# Mutating an antibody Fv against the LexA repressor

Target, the LexA repressor from Paenibacillus: METLTKRQGEVLVAIDGFIKSHQYPPTVKELSILMGFASTSTTHSLLIQLEKKGYIHREESKPRAMKVLCQT

Starting Fv, numbered sequentially along each chain: VH: QVQLQQPGSELVRPGASVKLSCKASGYVFTEYDIHWVKQRPGQGLEWIGNIFPGSGNTNYNEKFKRKATLTVDTSSNTAYMELSSLTSEDSAVYFCTVDQMHYWGQGTSVTVSS VL: DVVMTQTPLSLPVSLGDQASISCRSSQSLENEFGISFLHWYLQKPGQSPKLLIYKVSNLDSGVPDRFSGSGSGTDFTLKISRVEAEDLGVYFCSQSQQGKATFGGGTKLEIK

Predicted structure:
């Protein structure tokens, strides 16, 4: 399994923590706010990398359609 | 380890443009927003805007939308800010900063002289 | 825009004194997840700002524990329990909510 960058790992931890506390995954906008990112474009770019590396699965056209497949 | 290298000074004429550089190292350039901040002598800090190098997406302070243009070159890990139609009010130190303003360059002192 | 107001503008102290600097925002900095992106910096003459405290109360690496941050909503405080000579300079608060940033006007910590 391909290693994550520090930033990618931080995003994965935030997704996992959100799911544990809310019992559903965050939206892209919620994740952007949670991480303090300037735009959803930053969040989207990082999510693409996490999915490409096999750490998450999501359906782009559906809100809250995200799950963690592998934890670090 | 994170380093943002900026030129020390720029001397420019009123009405001209200047393009300031910020060369990054020690982190993955495309994953962090880069911010630019203005400081006039003896004054506080003003946020100009930011750019996300991974997409080129920008946000500007309304005060600077017609003054500053932010770009990046991902092949050289360098961010740029172009300041246009320079006046004496643009004489300041300009910083680049990353990681939610955790790491700062040393700043470029821009002097606009007639 | 979120306006950040710092007081006092100048804070004369003797070495060893406790110092307290206030930062007030024009609107609540608490986002929907209870997080305030409120930060404190020290800038010495001829230098760039250096981060001291992020997200209200978290000390940056290498910052002495005589520094502390507190507050919520619109009202935030930086405290220095015993001022040392290396602490002198100008302190700024900033907020970075919603993709924009603004800074307080600064507080100069100086010797009486």
């Amino acid at each position: 399994m391909e290693t994550l960058t520090k930033r990618q790992g931080e995003v994965l931890v935030a997704i996992d923590g959100f799911i544990k506390s809310h019992q559903y995954p965050p939206t892209v906008k919620e994740l952007s706010i949670l991480m303090g990112f300037a735009s959803t474009s930053t969040t989207h770019s990082l999510l693409i990398q996490l999915e490409k590396k096999g750490y998450i699965h999501r359906e782009e056209s559906k809100p809250r359609a995200m799950k963690v497949l592998c934890q670090t | 380890q994170v380093q943002l290298q900026q030129p020390g000074s720029e001397l420019v004429r009123p009405g001209a443009s200047v393009k300031l550089s910020c060369k990054a190292s020690g982190y993955v350039f495309t994953e962090y927003d880069i911010h630019w901040v203005k400081q006039r002598p003896g004054q506080g800090l003003e946020w100009i805007g930011n750019i996300f190098p991974g997409s080129g997406n920008t946000n500007y302070n309304e005060k600077f939308k017609r003054k500053a243009t932010l770009t990046v070159d991902t092949s050289s890990n360098t961010a740029y800010m172009e300041l246009s139609s320079l006046t004496s009010e643009d004489s300041a130190v300009y910083f680049c900063t990353v990681d939610q303003m955790h790491y700062w360059g040393q700043g470029t002192s821009v002097t606009v002289s007639s | 825009d979120v306006v950040m107001t710092q007081t006092p503008l100048s804070l004369p102290v003797s070495l060893g004194d406790q110092a307290s600097i206030s930062c007030r925002s024009s609107q609540s900095l608490e986002n929907e997840f209870g997080i305030s992106f409120l930060h404190w910096y020290l800038q010495k003459p001829g230098q760039s700002p250096k981060l001291l405290i992020y997200k209200v109360s978290n000390l940056d690496s290498g910052v002495p524990d005589r520094f502390s941050g507190s507050g919520s909503g619109t009202d935030f405080t930086l405290k220095i329990s015993r001022v040392e000579a290396e602490d002198l300079g100008v302190y700024f608060c900033s907020q970075s909510q919603q993709g924009k940033a603004t800074f307080g006007g600064g507080t100069k910590l100086e010797i009486k």

Every structure, gain and loss described here is a computational estimate, not a measurement.

## 1. Heavy-chain V28→P + F52→S

Heavy-chain V28→P + F52→S increased predicted affinity over the starting design, and both mutations were kept. In CDR-H1, proline lay against target T5 as valine had. In CDR-H2, phenylalanine had covered target S41, T42 and S45, whereas serine only grazed A38, S39, S41 and T42. Heavy-chain D99 also gained a salt bridge to target K6. Removing the ring may have relieved crowding, but this mutant could not apportion the credit.

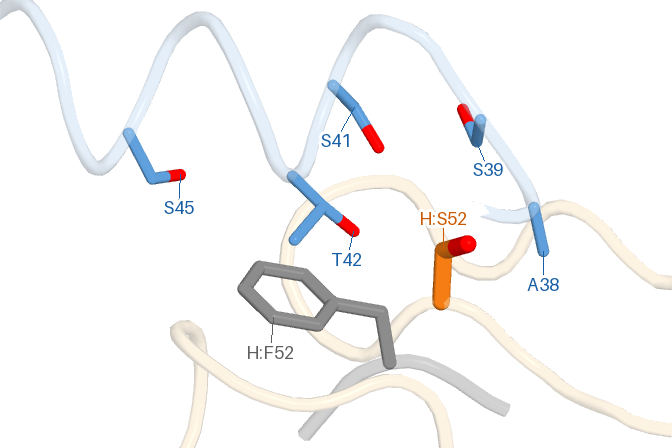
Heavy-chain F52→S (old side chain gray, new orange) beside target A38, S39, S41, T42 and S45 (blue). These views use one predicted model apiece and draw its polar contacts as dashes; the discussion ignores those that don't recur across predictions.

## 2. Heavy-chain E31→Y

With heavy-chain E31→Y, predicted affinity fell far below that of the best design so far. The CDR-H1 glutamate had hydrogen-bonded to target T5 and Q8 and touched L46. The mutant could not be placed reliably, so its contacts were unknown, but a bulky ring probably could not reproduce the carboxylate's bonds.

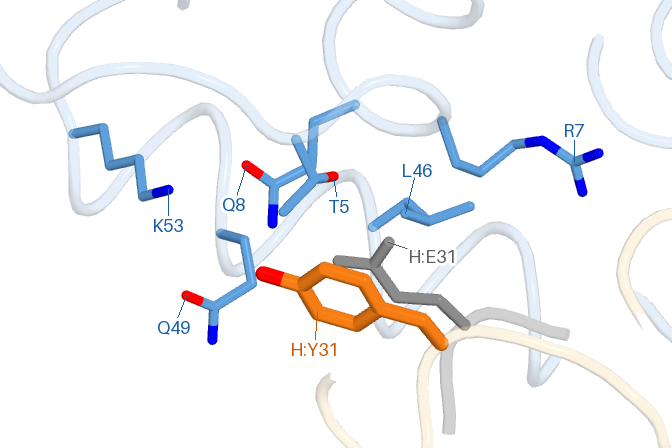
Heavy-chain E31→Y, overlaid on the earlier design's pose, near target T5, R7, Q8 and L46.

## 3. Heavy-chain D33→N + S52→L

Heavy-chain D33→N + S52→L was predicted to weaken binding greatly and was dropped. D33, in CDR-H1, had hydrogen-bonded to target T42 and the A38 backbone, while heavy-chain S52 skimmed the same patch. No dependable pose emerged. The lost charge, the added bulk or both could have been responsible.

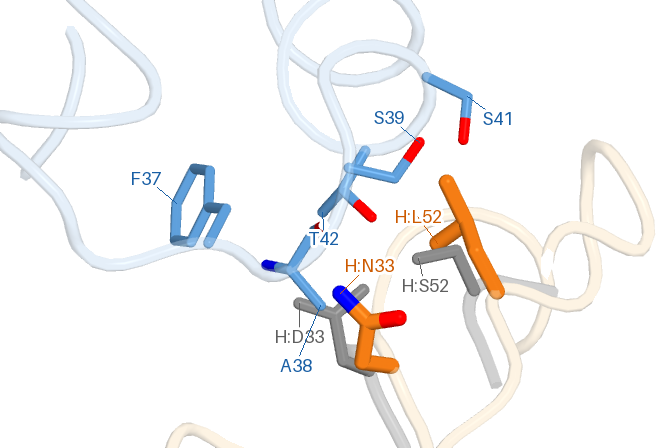
Heavy-chain D33→N + S52→L, overlaid on the earlier design's pose, near target A38, S39, S41 and T42.

## 4. Heavy-chain G54→P

Heavy-chain G54→P outperformed the best design so far in silico and replaced it. Glycine had made no consistent target contact, whereas proline rested against the target helix at S41 and S45. Its compact ring added contact surface and may also have stiffened CDR-H2 in a suitable shape, apparently outweighing small contact losses at target Q8 and G36.

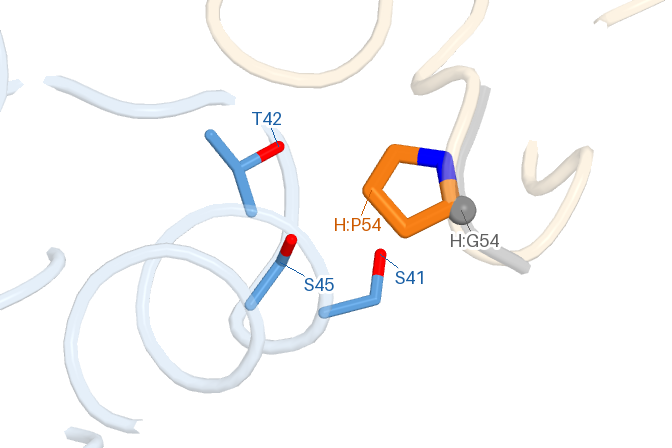
Heavy-chain G54→P with target S41, T42 and S45.

## 5. Light-chain F37→Y

Light-chain F37→Y decreased predicted affinity and was set aside. The CDR-L1 phenylalanine had lain against target M35 and G36, and tyrosine added hydrogen bonds to the target backbone at I33, L34 and G36. However, heavy-chain D99 lost its salt bridge to target K6, and light-chain I35 lost contact with target L34. The new bonds may not have repaid those losses and the cost of stripping water from a hydroxyl.

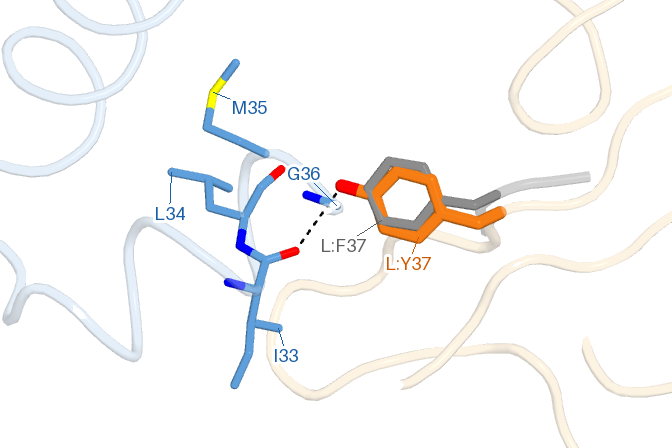
Light-chain F37→Y beside target I33, L34, M35 and G36.

## 6. Heavy-chain S55→H + N57→H

The heavy-chain S55→H + N57→H mutant underperformed in silico. These CDR-H2 residues had hydrogen-bonded to target S41 and S39, respectively, and the histidines touched the same serines without bonding. Heavy-chain S52 gained a bond to target S39, but the salt bridge to target K6 disappeared. Smaller polar groups seemed to suit these serines, though neither mutation was tested alone.

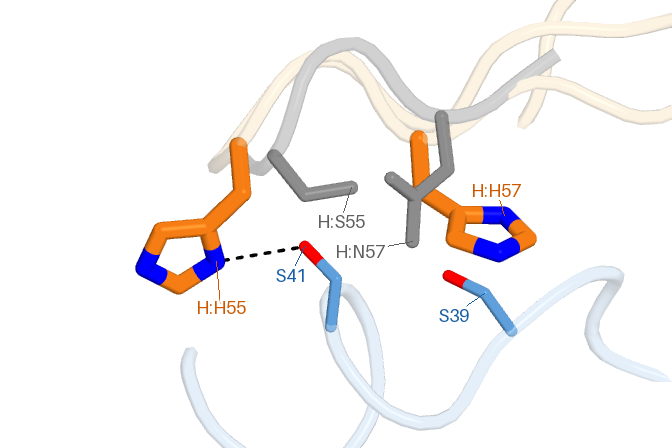
Heavy-chain S55→H + N57→H with target S39 and S41.

## 7. Light-chain N31→L

Light-chain N31→L was predicted to weaken binding. Asparagine had sat against target I33, which leucine only brushed despite being more hydrophobic. Nearby, light-chain F33 traded target E30 and I33 for S21, and light-chain E32 gained a hydrogen bond to target H22. This suggested that CDR-L1 had shifted to a less favorable position.

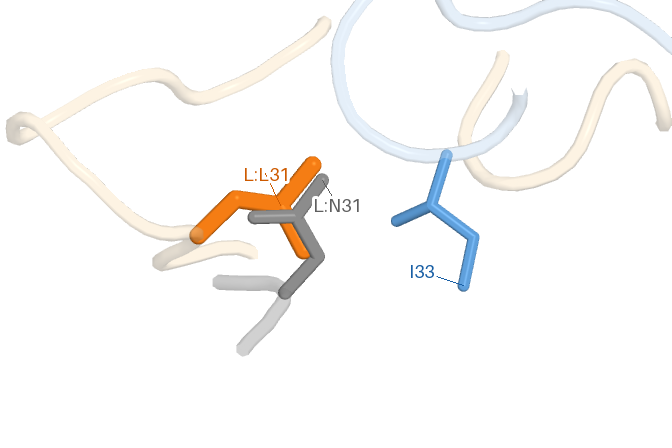
Light-chain N31→L next to target I33.

## 8. Heavy-chain N59→P

After heavy-chain N59→P, predicted affinity decreased. This CDR-H2 asparagine had made only glancing contact with target A38, and proline made none that persisted. Heavy-chain N57 also lost its hydrogen bond to target S39, and heavy-chain D33 its close fit against target A38. Proline's constrained backbone may have displaced these neighbors.

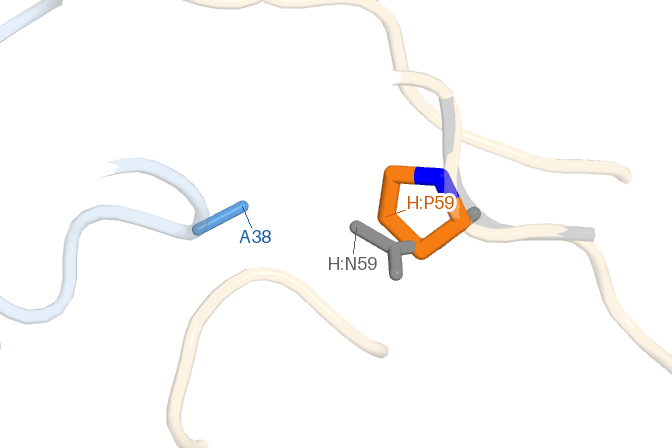
Heavy-chain N59→P near target A38.

## 9. Heavy-chain Y32→R

Heavy-chain Y32→R sharply decreased predicted affinity. The CDR-H1 tyrosine had leaned against target R7, and arginine put a second positive charge there. Repulsion in place of an aromatic contact was the likely cause, and the salt bridge between heavy-chain D99 and target K6 was lost too.

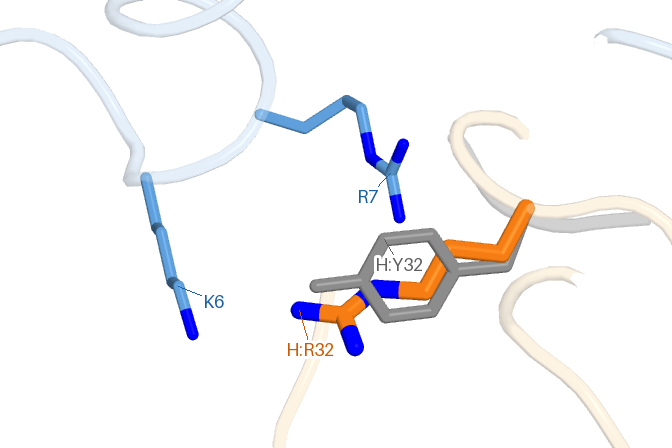
Heavy-chain Y32→R with target K6 and R7.

## 10. Heavy-chain P28→W

Heavy-chain P28→W underperformed the best design so far in silico, so proline stayed. Both residues touched target T5 from CDR-H1, and the much larger tryptophan found no additional partner. The contacts did not explain the decrease.

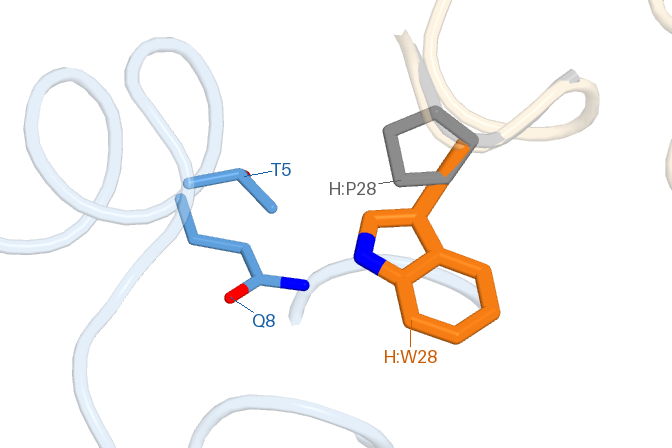
Heavy-chain P28→W beside target T5 and Q8.

## 11. Light-chain E32→N

For light-chain E32→N, the prediction was weaker binding. The CDR-L1 glutamate had been close to the like charge of target E30, but had also rested against I33. Asparagine removed the charge and held no lasting target contact. Losing the fit against I33 may have cost more than easing the repulsion gained.

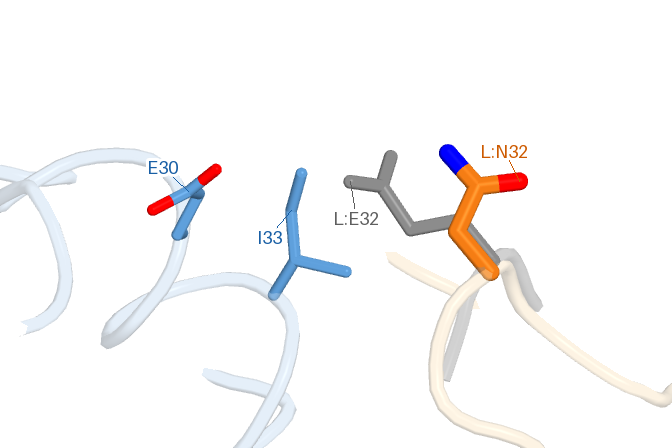
Light-chain E32→N near target E30 and I33.

## 12. Heavy-chain P54→L

Heavy-chain P54→L produced a large decrease in predicted affinity. Proline had met target S41 and S45, while the leucine mutant yielded no trustworthy pose. Since glycine was also inferior here, this CDR-H2 position seemed to favor proline's compact rigidity over either flexibility or hydrophobic bulk.

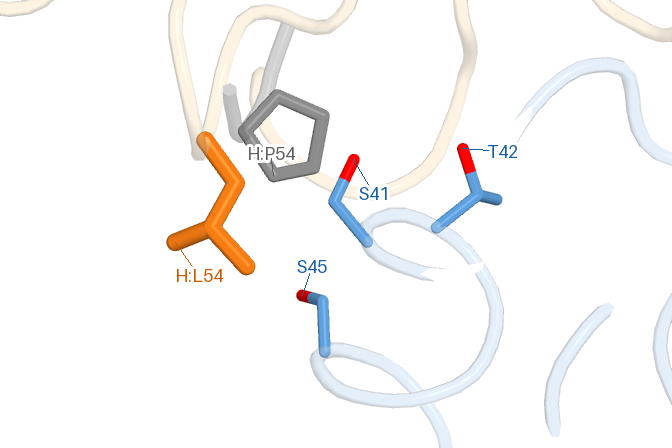
Heavy-chain P54→L with target S41, T42 and S45.

## 13. Heavy-chain D33→N

On its own, heavy-chain D33→N was predicted to weaken binding severely. Aspartate had bonded to target T42 and the A38 backbone, and the mutant could not be positioned with confidence. Asparagine is nearly the same size but is neutral and swaps a hydrogen-bond acceptor for a donor, which pointed to a need for the carboxylate. This mutation could account for mutant 3, leaving the effect of heavy-chain S52→L unresolved.

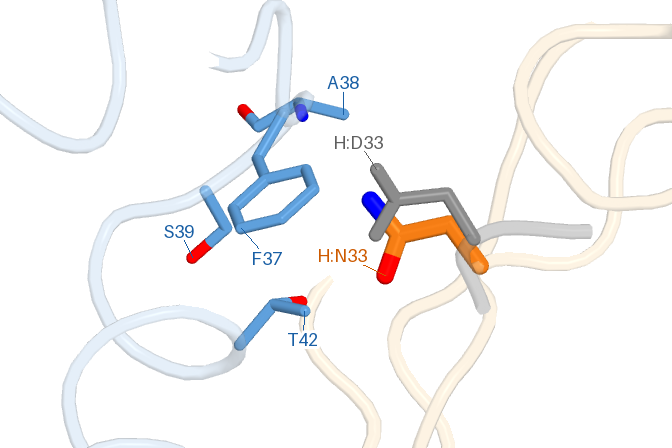
Heavy-chain D33→N, overlaid on the earlier design's pose, near target F37, A38, S39 and T42.

## 14. Light-chain F37→N

Light-chain F37→N underperformed in silico. Asparagine did not maintain the ring's contacts with target M35 and G36. As with tyrosine, the salt bridge to target K6 and the contact between light-chain I35 and target L34 also vanished. Both results suggested a preference for a nonpolar ring here.

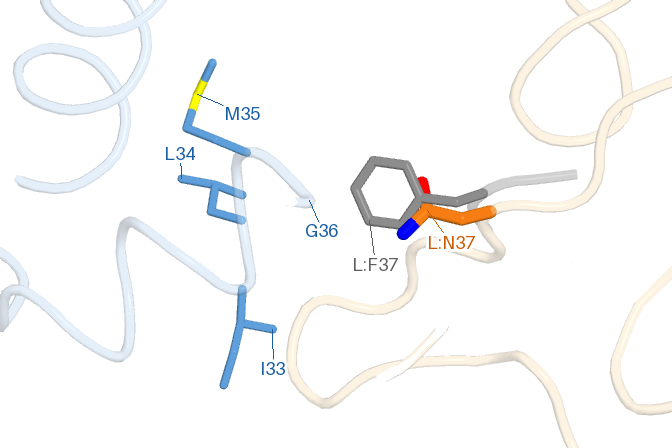
Light-chain F37→N beside target I33, L34, M35 and G36.

## 15. Heavy-chain D33→E

Heavy-chain D33→E was predicted to strengthen binding and was carried forward. Glutamate kept the hydrogen bonds to target T42 and the A38 backbone, added one to the S39 backbone, and nestled against target F37, A38 and T42. Heavy-chain S52 now bonded to target S41 and T42. The extra methylene probably let the carboxylate reach farther into the target loop. That apparently outweighed losing the salt bridge to target K6 and the contacts of heavy-chain P54 with target S41 and light-chain I35 with target L34.

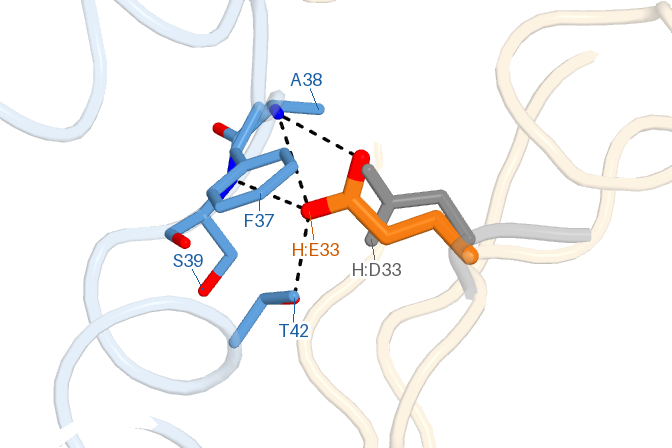
Heavy-chain D33→E with target F37, A38, S39 and T42.

## 16. Heavy-chain S52→F

The reversion heavy-chain S52→F decreased predicted affinity steeply and was not kept. Phenylalanine again covered target S41, T42 and S45, at the expense of serine's hydrogen bonds. Heavy-chain P54 lost contact with target S45, and heavy-chain S55 its bond to target S41, consistent with the ring crowding out its neighbors. This isolated the value of serine, at least alongside heavy-chain E33 and P54.

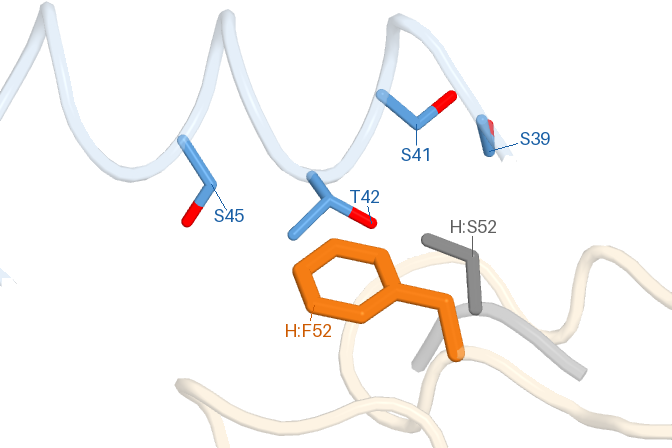
Heavy-chain S52→F near target S39, S41, T42 and S45.

## 17. Light-chain F33→A

Light-chain F33→A lowered predicted affinity, so phenylalanine remained. The CDR-L1 ring had spanned target F18, E30, I33 and L34, whereas alanine reached only L34. Light-chain E32 was no longer close to target E30, but that apparently did not make up for uncovering a largely hydrophobic patch.

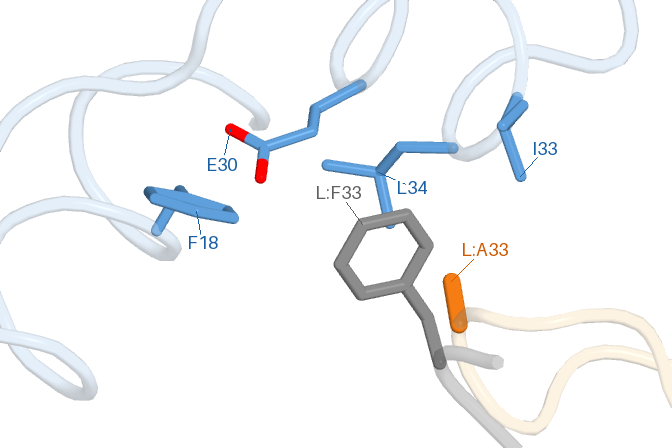
Light-chain F33→A with target F18, E30, I33 and L34.

## The final design

Mutant 15 was the best overall, with a confidently modelled interface and predicted affinity far above that of the starting design. It carried heavy-chain V28→P + D33→E + F52→S + G54→P and an unchanged light chain.

Final sequence: VH: QVQLQQPGSELVRPGASVKLSCKASGYPFTEYEIHWVKQRPGQGLEWIGNISPPSGNTNYNEKFKRKATLTVDTSSNTAYMELSSLTSEDSAVYFCTVDQMHYWGQGTSVTVSS VL: DVVMTQTPLSLPVSLGDQASISCRSSQSLENEFGISFLHWYLQKPGQSPKLLIYKVSNLDSGVPDRFSGSGSGTDFTLKISRVEAEDLGVYFCSQSQQGKATFGGGTKLEIK

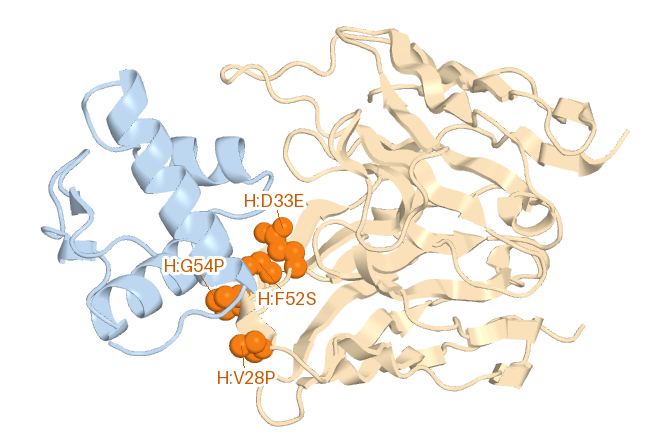
The final complex, with the target pale blue, the binder pale orange and side chains that differ from the start as orange spheres.

## What this target wants from a binder

Around target A38 to S45, the predictions favored a carboxylate at heavy-chain 33, preferably glutamate, supported by compact heavy-chain residues: hydrogen-bonding S52, S55 and N57, and rigid P54. Near target T5 to Q8, they favored heavy-chain E31 for hydrogen bonds and aromatic Y32 against target R7, which also formed a salt bridge with heavy-chain D99. Heavy-chain Q100, never mutated, bonded to the target backbone at M35 and G36. The nonpolar rings of light-chain F33 and F37 suited target F18 and I33 to G36, with light-chain N31 and E32 preferred to the replacements tried.

The predictions argued against bulky replacements at heavy-chain 28, 31, 52 and 54, positive charge at 32, a neutral amide at 33 and proline at 59. Neither adding hydrogen bonds nor removing a like-charge pair guaranteed a predicted gain when existing contacts were lost in exchange.